# Designing a minibinder for a Hoeflea STAS/SEC14 domain-containing protein

The binder covers a mostly helical, largely hydrophobic surface on its target, a STAS/SEC14 domain-containing protein from Hoeflea.

Target sequence: MITVLEGYPDDVLAVSFTGTVTANDYETVLVPETSRRVDQHGSIRLLCQMGPEFEAMAPGAMWSDTKLGLSRWSDFERLAFVSDVVWLRDAIMIFAPVLHYPVRTFANAELAQARAWVLEGK

Starting binder sequence: SEELDRRMRRVMRDYVRRVIDEAEEEIEEARRAGRSEEEIEALMLAALRRIMVDLLEIRAQFAALQ

The predicted pose of the binder on its target:
């Protein structure tokens, strides 16, 4: 499941991943919310929280995520990933150089630091 | 160097785009042939695994130049 978090400006999309995240979650939540905000603001920042209730990414969700990052290559200013899941943090950092904008990973205990980083200068 | 990093990122991006485009064609053909969702997911995972392995290899090659 993907849930939009409150308490962020409209040009900062913050989401929480819980349970098994699917391609349908991307298509019905993340893609439309990204598209709407990019259309309104030109570029946005993303915070993705994969906390203790996050279980897995379905293969279709991983595929959708990869395509979104490439299709929106110039539409993101910063991506923050908040997770204690080591393999996921490692995969994100391997892929990060493909993207031209800053990508950072944070531990679950560092959510406040991740929020401060995506809100920097706003 | 900054120039080597920019070149590495471009090589990585072009490579990933090519793999995704090729896999999308393969997935589309599999869907038209009526293959199961499990078979389609296996194609996605195979492409993603190939990307991760090869991105690590590209990074290692550029690190050796520094």
């Amino acid at each position: 499941m993907i849930t939009v978090l409150e308490g962020y400006p409209d040009d900062v999309l913050a989401v929480s991943f819980t349970g098994t995240v699917t391609a349908n979650d991307y298509e019905t939540v993340l893609v439309p919310e990204t598209s709407r905000r990019v259309d309104q603001h030109g570029s946005i920042r993303l915070l993705c929280q994969m906390g203790p209730e996050f279980e897995a990414m379905a293969p279709g969700a991983m595929w959708s995520d990869t395509k979104l990052g490439l299709s929106r290559w110039s539409d993101f200013e910063r991506l923050a990933f908040v997770s204690d899941v080591v393999w996921l943090r490692d995969a994100i950092m391997i892929f990060a150089p493909v993207l031209h904008y800053p990508v950072r990973t944070f531990a679950n205990a560092e959510l406040a630091q991740a929020r401060a980083w995506v809100l920097e200068g706003k | 160097s900054e120039e080597l990093d920019r070149r590495m990122r471009r090589v990585m991006r072009d490579y990933v785009r090519r793999v995704i485009d090729e896999a999308e064609e393969e997935i589309e053909e599999a869907r038209r042939a009526g293959r199961s969702e499990e078979e389609i997911e296996a194609l996605m995972l195979a492409a993603l695994r190939r990307i991760m392995v090869d991105l690590l290899e590209i990074r290692a090659q550029f690190a050796a130049l520094q």

One part of this surface runs from target Pro59 to Trp73 and includes Trp63, Leu70 and the positively charged Lys67. The other runs from Ala91 to His100 and presents the nonpolar Ile94, Phe95, Pro97 and Val98. The 66-residue binder lays two helices across them.

All structures and effects on binding here are computed, and none has been tested experimentally. Each trial mutates the best binder so far, called the baseline, and is judged against it.

## 1. Glutamate 24 to arginine

Glu24, on the binder's first helix, lies against target Trp63 and Lys67, forming a hydrogen bond with the former and a salt bridge with the latter. With arginine here, the binder is predicted to be far looser than the baseline. No reliable pose emerges, plausibly because the mutation removes a hydrogen-bond acceptor and sets a positive charge beside the lysine.

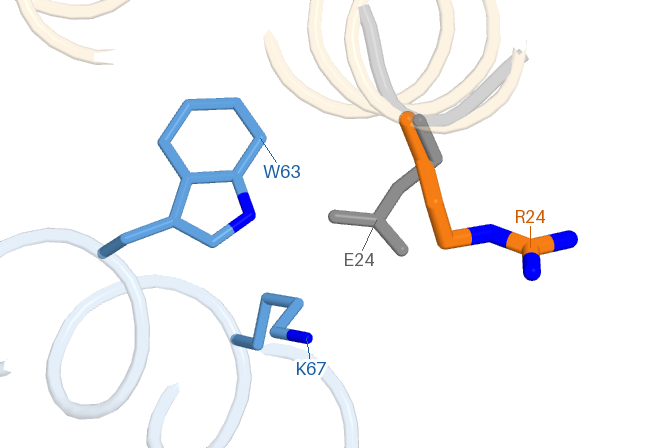
Glutamate 24 (gray) to arginine (orange), with the variant overlaid on the baseline pose beside target Trp63 and Lys67 (blue). The close-ups each come from a single predicted structure, whose polar contacts are dashed; the text follows the consensus of the predictions, so the two can differ.

## 2. Methionine 44 to arginine

Met44, on the binder's second helix, rests against target Trp63. When it becomes arginine, predicted affinity falls steeply. The binder can no longer be placed with confidence, perhaps because a charged group is costly to bury where methionine offers nonpolar packing.

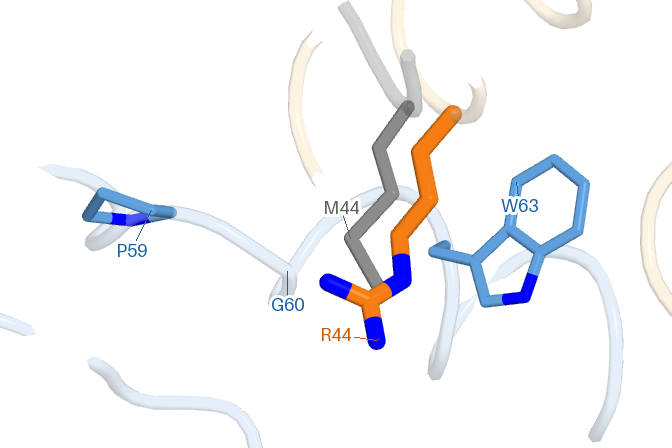
Methionine 44 to arginine, with target Pro59, Gly60 and Trp63.

## 3. Glutamate 41 to methionine

Binder Glu41 touches target Pro59 from early in the second helix. With methionine in its place, the binder is expected to hold the target much more loosely. Its position is uncertain, so no new contacts can be read. A nonpolar neighbor apparently does not guarantee that a nonpolar replacement will suit.

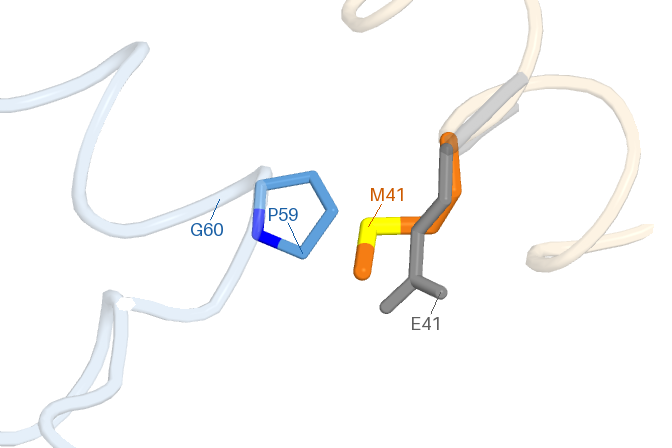
Glutamate 41 to methionine, with target Pro59 and Gly60.

## 4. Glutamate 41 to phenylalanine

The same binder glutamate, beside target Pro59, becomes phenylalanine. The computed verdict is strongly detrimental, with no dependable pose. Aromatic rings often stack well on proline, but this result and the methionine one suggest that the site prefers an acidic or polar side chain.

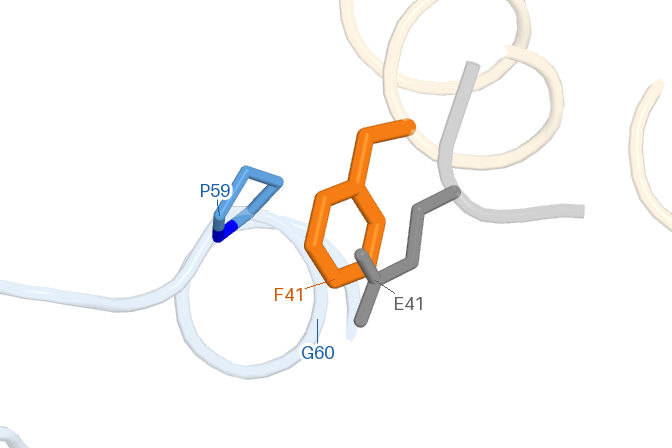
Glutamate 41 to phenylalanine, with target Pro59 and Gly60.

## 5. Glutamate 24 to phenylalanine

Phenylalanine replaces binder Glu24, the partner of target Trp63 and Lys67. Predicted binding shows a large loss relative to the baseline, and the arrangement of the complex is unresolved. Any packing the ring offers probably cannot make up for the missing hydrogen bond and salt bridge.

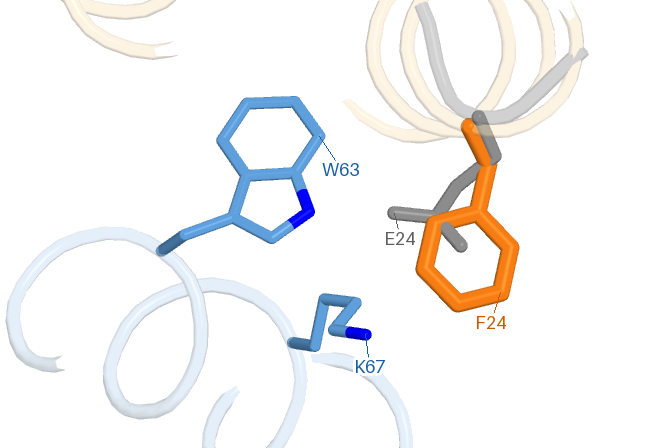
Glutamate 24 to phenylalanine, overlaid on the baseline pose, with target Trp63 and Lys67.

## 6. Isoleucine 20 to leucine and arginine 59 to glutamate

On the binder's first helix, Ile20 nestles among target Trp63, Thr66 and Leu70. On the second, Arg59 donates a hydrogen bond to the backbone of target Met93. The modeled outcome of mutating both is a heavy loss, without a trustworthy pose. Glutamate cannot donate that bond, and leucine branches differently from isoleucine, so either mutation could be responsible.

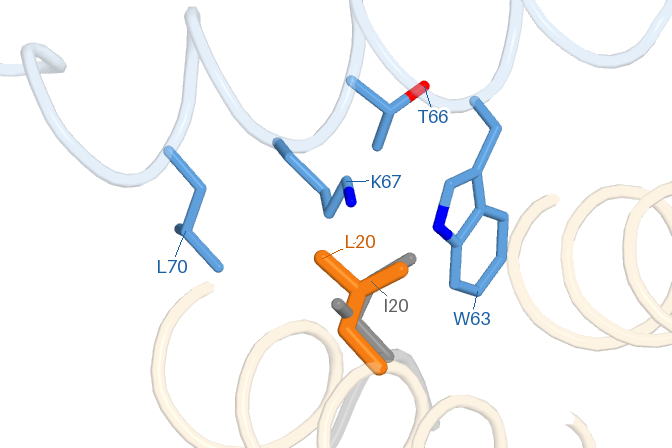
Isoleucine 20 to leucine, with target Trp63, Thr66, Lys67 and Leu70.

## 7. Glutamate 24 to phenylalanine and alanine 47 to glutamine

Binder Glu24 and Ala47 meet target Trp63 from different helices, and Glu24 also pairs with target Lys67. The double mutant is predicted to be a far looser binder than the baseline, and it has no well-defined placement. Phenylalanine 24 does similar damage alone, so we learn only that the glutamine does not rescue it.

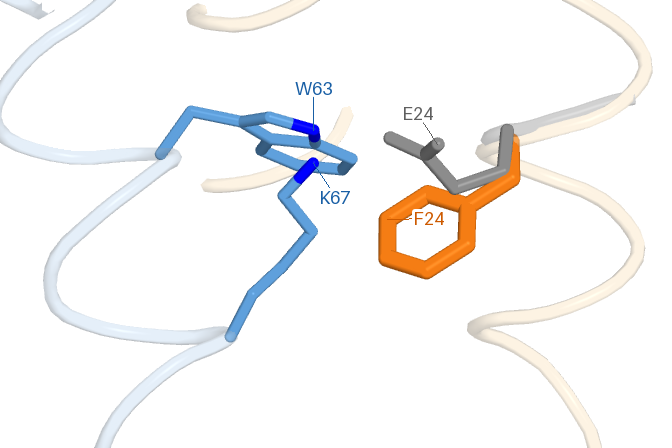
Glutamate 24 to phenylalanine, with the variant overlaid on the baseline pose beside target Trp63 and Lys67.

## 8. Arginine 59 to proline

Binder Arg59, which bonds to the backbone of target Met93, becomes proline. Predicted affinity drops sharply, leaving the pose in doubt. Proline cannot supply that hydrogen bond and tends to disrupt helices, and both effects may contribute.

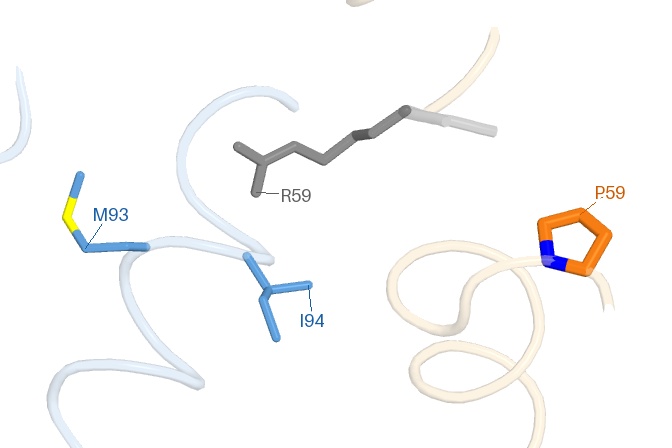
Arginine 59 to proline, overlaid on the baseline pose, with target Met93 and Ile94.

## 9. Alanine 23 to proline

Ala23 touches target Trp63 from the binder's first helix. With proline here, the binder is expected to bind about as tightly as the baseline, which stays in place.

Pro23 still meets Trp63, but the pose shifts. Binder Met12 moves from target Pro97 to Trp73, while binder Met44 and Leu48 reach target Gly60 and Thr66, respectively. Binder Arg9 leaves target Pro97, and binder Arg13 leaves target Trp73. These gains and losses may roughly cancel.

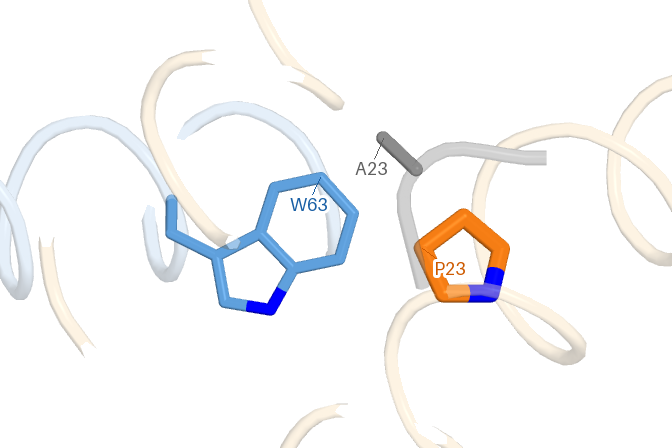
Alanine 23 to proline, with target Trp63.

## 10. Alanine 47 to aspartate

Binder Ala47 sits against target Trp63. For the aspartate variant, predicted binding shows a loss relative to the baseline.

Asp47 keeps that contact, and binder Ile51 and Met52 gain target Phe95 and Ala91, respectively, but binder Arg59 loses its hydrogen bond to target Met93. The cost may come from that bond or from pressing a carboxylate against an aromatic ring.

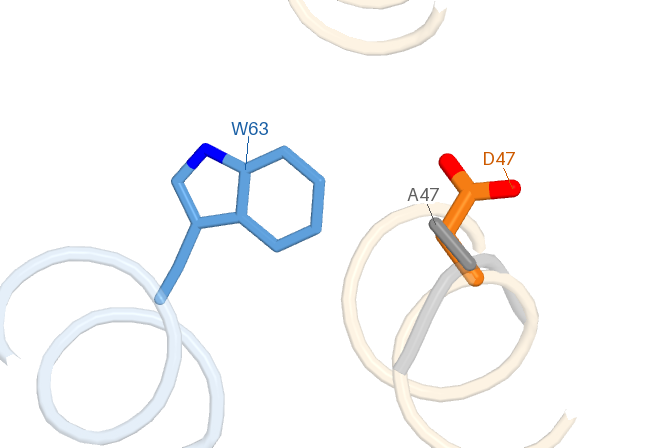
Alanine 47 to aspartate, with target Trp63.

## 11. Glutamate 24 to tryptophan

Tryptophan takes the place of binder Glu24, next to target Trp63 and Lys67. The computed outcome is a large loss, with no credible pose. Like arginine and phenylalanine, tryptophan is bulkier than glutamate and lacks the carboxylate that seems to anchor this spot.

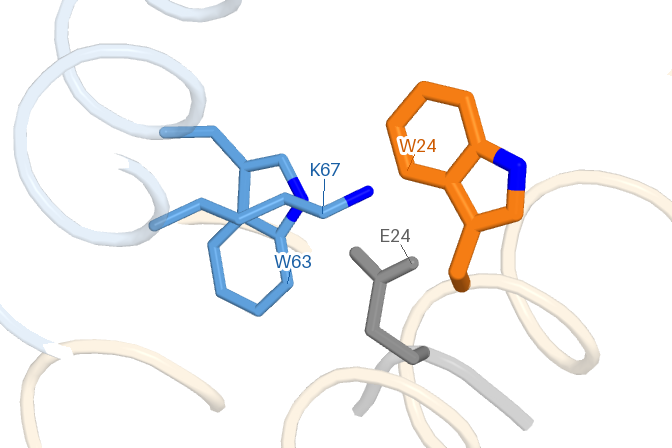
Glutamate 24 to tryptophan, with target Trp63 and Lys67.

## 12. Arginine 13 to isoleucine and arginine 17 to methionine

On the binder's first helix, Arg13 contacts target Trp73 and Val98, and Arg17 contacts target Leu70. Replacing both gives a binder predicted to be looser than the baseline.

The new residues keep the same partners. Binder Arg9 moves from target Pro97 to Val98 and His100, and target Phe95 trades binder Val16 for Ile51. These contacts do not explain the loss, and neither mutation can be blamed separately.

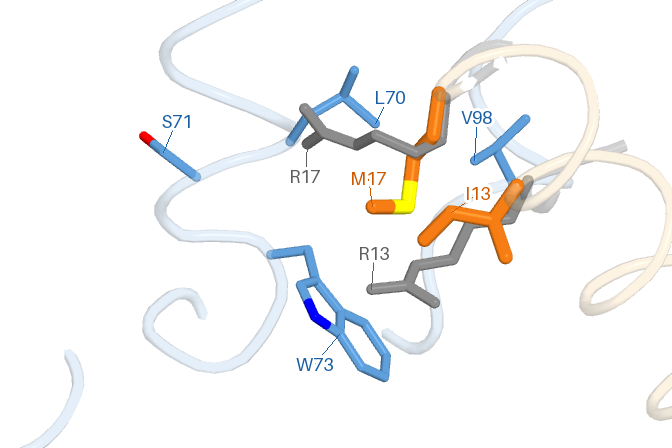
Arginine 13 to isoleucine and arginine 17 to methionine, with target Leu70, Ser71, Trp73 and Val98.

## 13. Isoleucine 20 to valine

Binder Ile20, touching target Trp63, Thr66 and Leu70, is shortened by one carbon to valine. Predicted affinity rises, and this variant becomes the baseline.

Val20 keeps Trp63 and Leu70 but no longer reaches Thr66. It retains isoleucine's branch near the backbone and may fit a tight space with less crowding. Touching more residues is not always better.

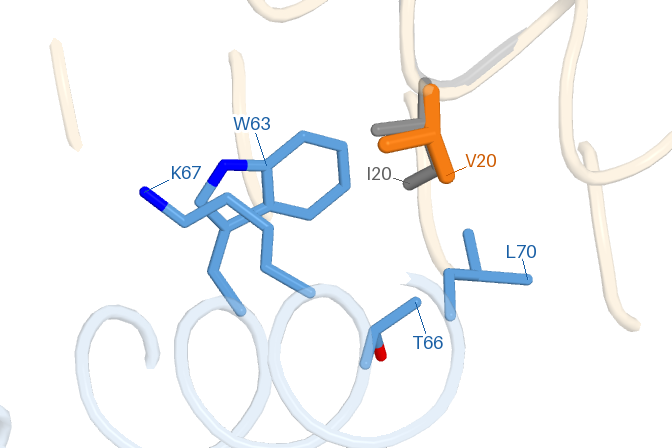
Isoleucine 20 to valine, with target Trp63, Thr66, Lys67 and Leu70.

## 14. Glutamate 41 to aspartate and leucine 43 to isoleucine

On the binder's second helix, Glu41 touches target Pro59, while Leu43 has no consistent contact with the target. With both mutated, the binder is expected to bind more tightly, and the pair joins Val20 in the baseline.

Asp41 still touches Pro59, and Ile43 gains no lasting partner. Target Val98 exchanges binder Arg13 for Met12, binder Val16 leaves target Phe95, and binder Glu24 loses its packing against target Lys67 while keeping the salt bridge. Aspartate preserves the charge that methionine and phenylalanine remove, which may be why it is tolerated, but the gain cannot be assigned to either mutation.

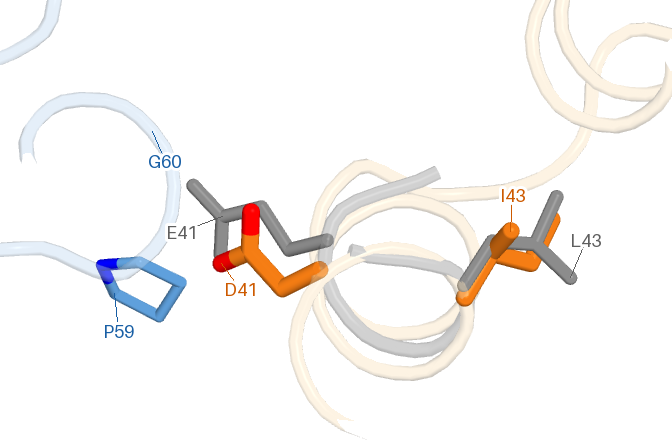
Glutamate 41 to aspartate and leucine 43 to isoleucine, with target Pro59 and Gly60.

## 15. Methionine 12 to alanine

Met12, on the binder's first helix, now leans on target Val98. The computed verdict on alanine here is beneficial, so the mutation is carried forward.

Ala12 still touches Val98, as binder Met8 and Arg59 now do, and Arg59 adds a hydrogen bond to the backbone of target Ile94. Binder Ile51 leaves target Phe95, and binder Glu24 loses its packing against target Trp63 but keeps the hydrogen bond. The smaller side chain probably lets its neighbors settle around Val98.

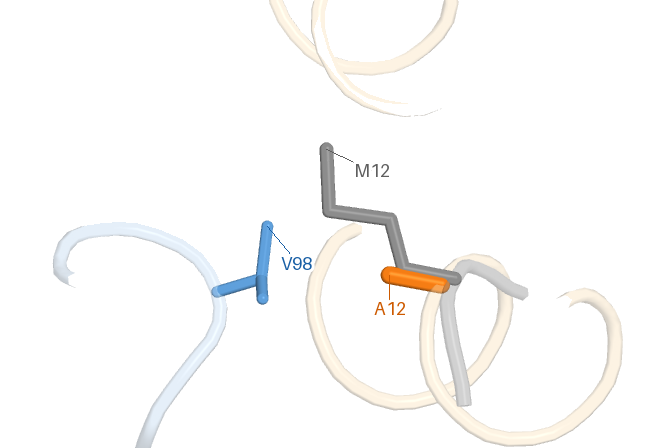
Methionine 12 to alanine, with target Val98.

## 16. Leucine 56 to lysine

Leu56, on the binder's second helix, contacts target Ile94. Predicted binding of the lysine variant is on a par with the baseline, and the mutation is not kept. Lys56 still touches Ile94, perhaps using its hydrocarbon stem while its charged tip stays in water.

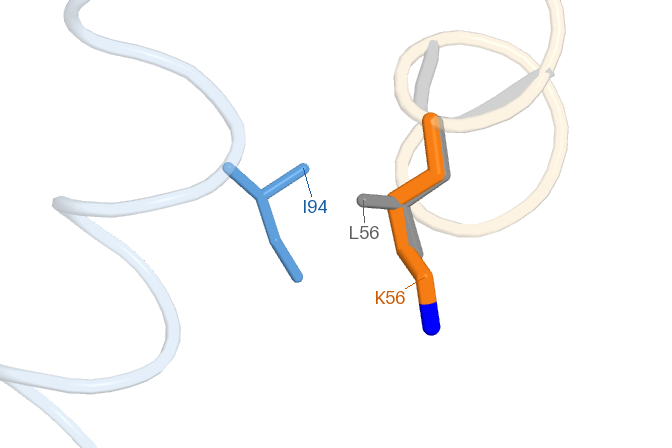
Leucine 56 to lysine, with target Ile94.

## 17. Glutamate 24 to arginine

In the current baseline, binder Glu24 still bonds to target Trp63 and pairs with target Lys67. The modeled outcome of arginine here is a severe loss, with no reliable placement. The mutations adopted since trial 1 seem not to have reduced the need for the carboxylate.

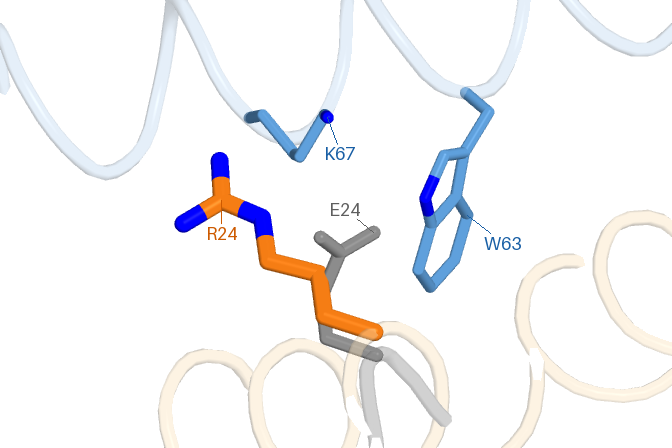
Glutamate 24 to arginine, overlaid on the baseline pose, with target Trp63 and Lys67.

## 18. Glutamate 24 to leucine

Leucine replaces binder Glu24 beside target Trp63 and Lys67. The resulting binder is predicted to be far looser than the baseline. It adopts a different pose, with Leu24 against target Pro97 and Val98. Because leucine is close to glutamate in size, the failures at this position more likely reflect lost polar interactions than bulk alone.

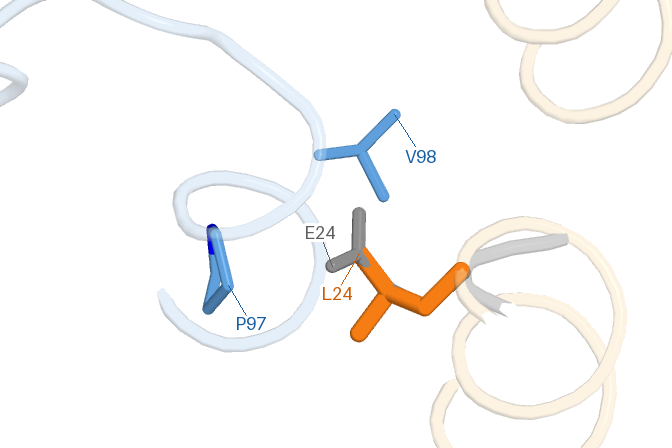
Glutamate 24 to leucine, with the baseline binder overlaid on the new pose beside target Pro97 and Val98.

## The resulting design

The best design comes from trial 15 and is predicted to bind far better than the starting binder, with a confidently modeled interface. It carries methionine 12 to alanine, isoleucine 20 to valine, glutamate 41 to aspartate and leucine 43 to isoleucine.

Final binder sequence: SEELDRRMRRVARDYVRRVVDEAEEEIEEARRAGRSEEEIDAIMLAALRRIMVDLLEIRAQFAALQ

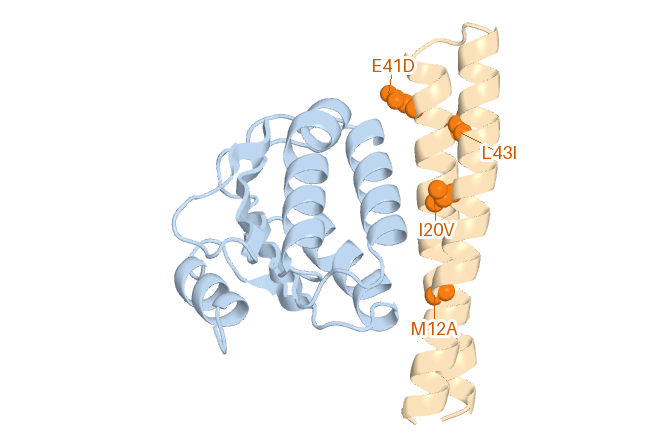
The whole final complex, with the target pale blue, the binder pale orange and side chains that differ from the start as orange spheres.

## What this target wants from a binder

The predictions favor a nonpolar cradle for target Trp63, formed by binder Val20, Ala23, Ile27, Met44, Ala47 and Leu48. Binder Met52, Leu55 and Leu56 cover the patch around target Ile94 and Phe95, with lysine tolerated at position 56. Smaller side chains do better at two binder positions: valine at 20, and alanine at 12, facing target Val98.

They also favor polar anchors. The clearest is binder Glu24, whose carboxylate engages target Trp63 and Lys67. Binder Arg59 donates hydrogen bonds to the backbone of target Met93 and Ile94 and appears worth keeping, though its trials are harder to interpret. Binder position 41, beside target Pro59, does best with an acidic residue.

On the binder, the predictions argue against aromatic, aliphatic or positive replacements at 24, large hydrophobic residues at 41, arginine at 44, aspartate at 47, proline at 59, and making both 13 and 17 nonpolar. Although this surface is largely hydrophobic, every trial that trades a charged interface residue for a nonpolar one lowers predicted binding.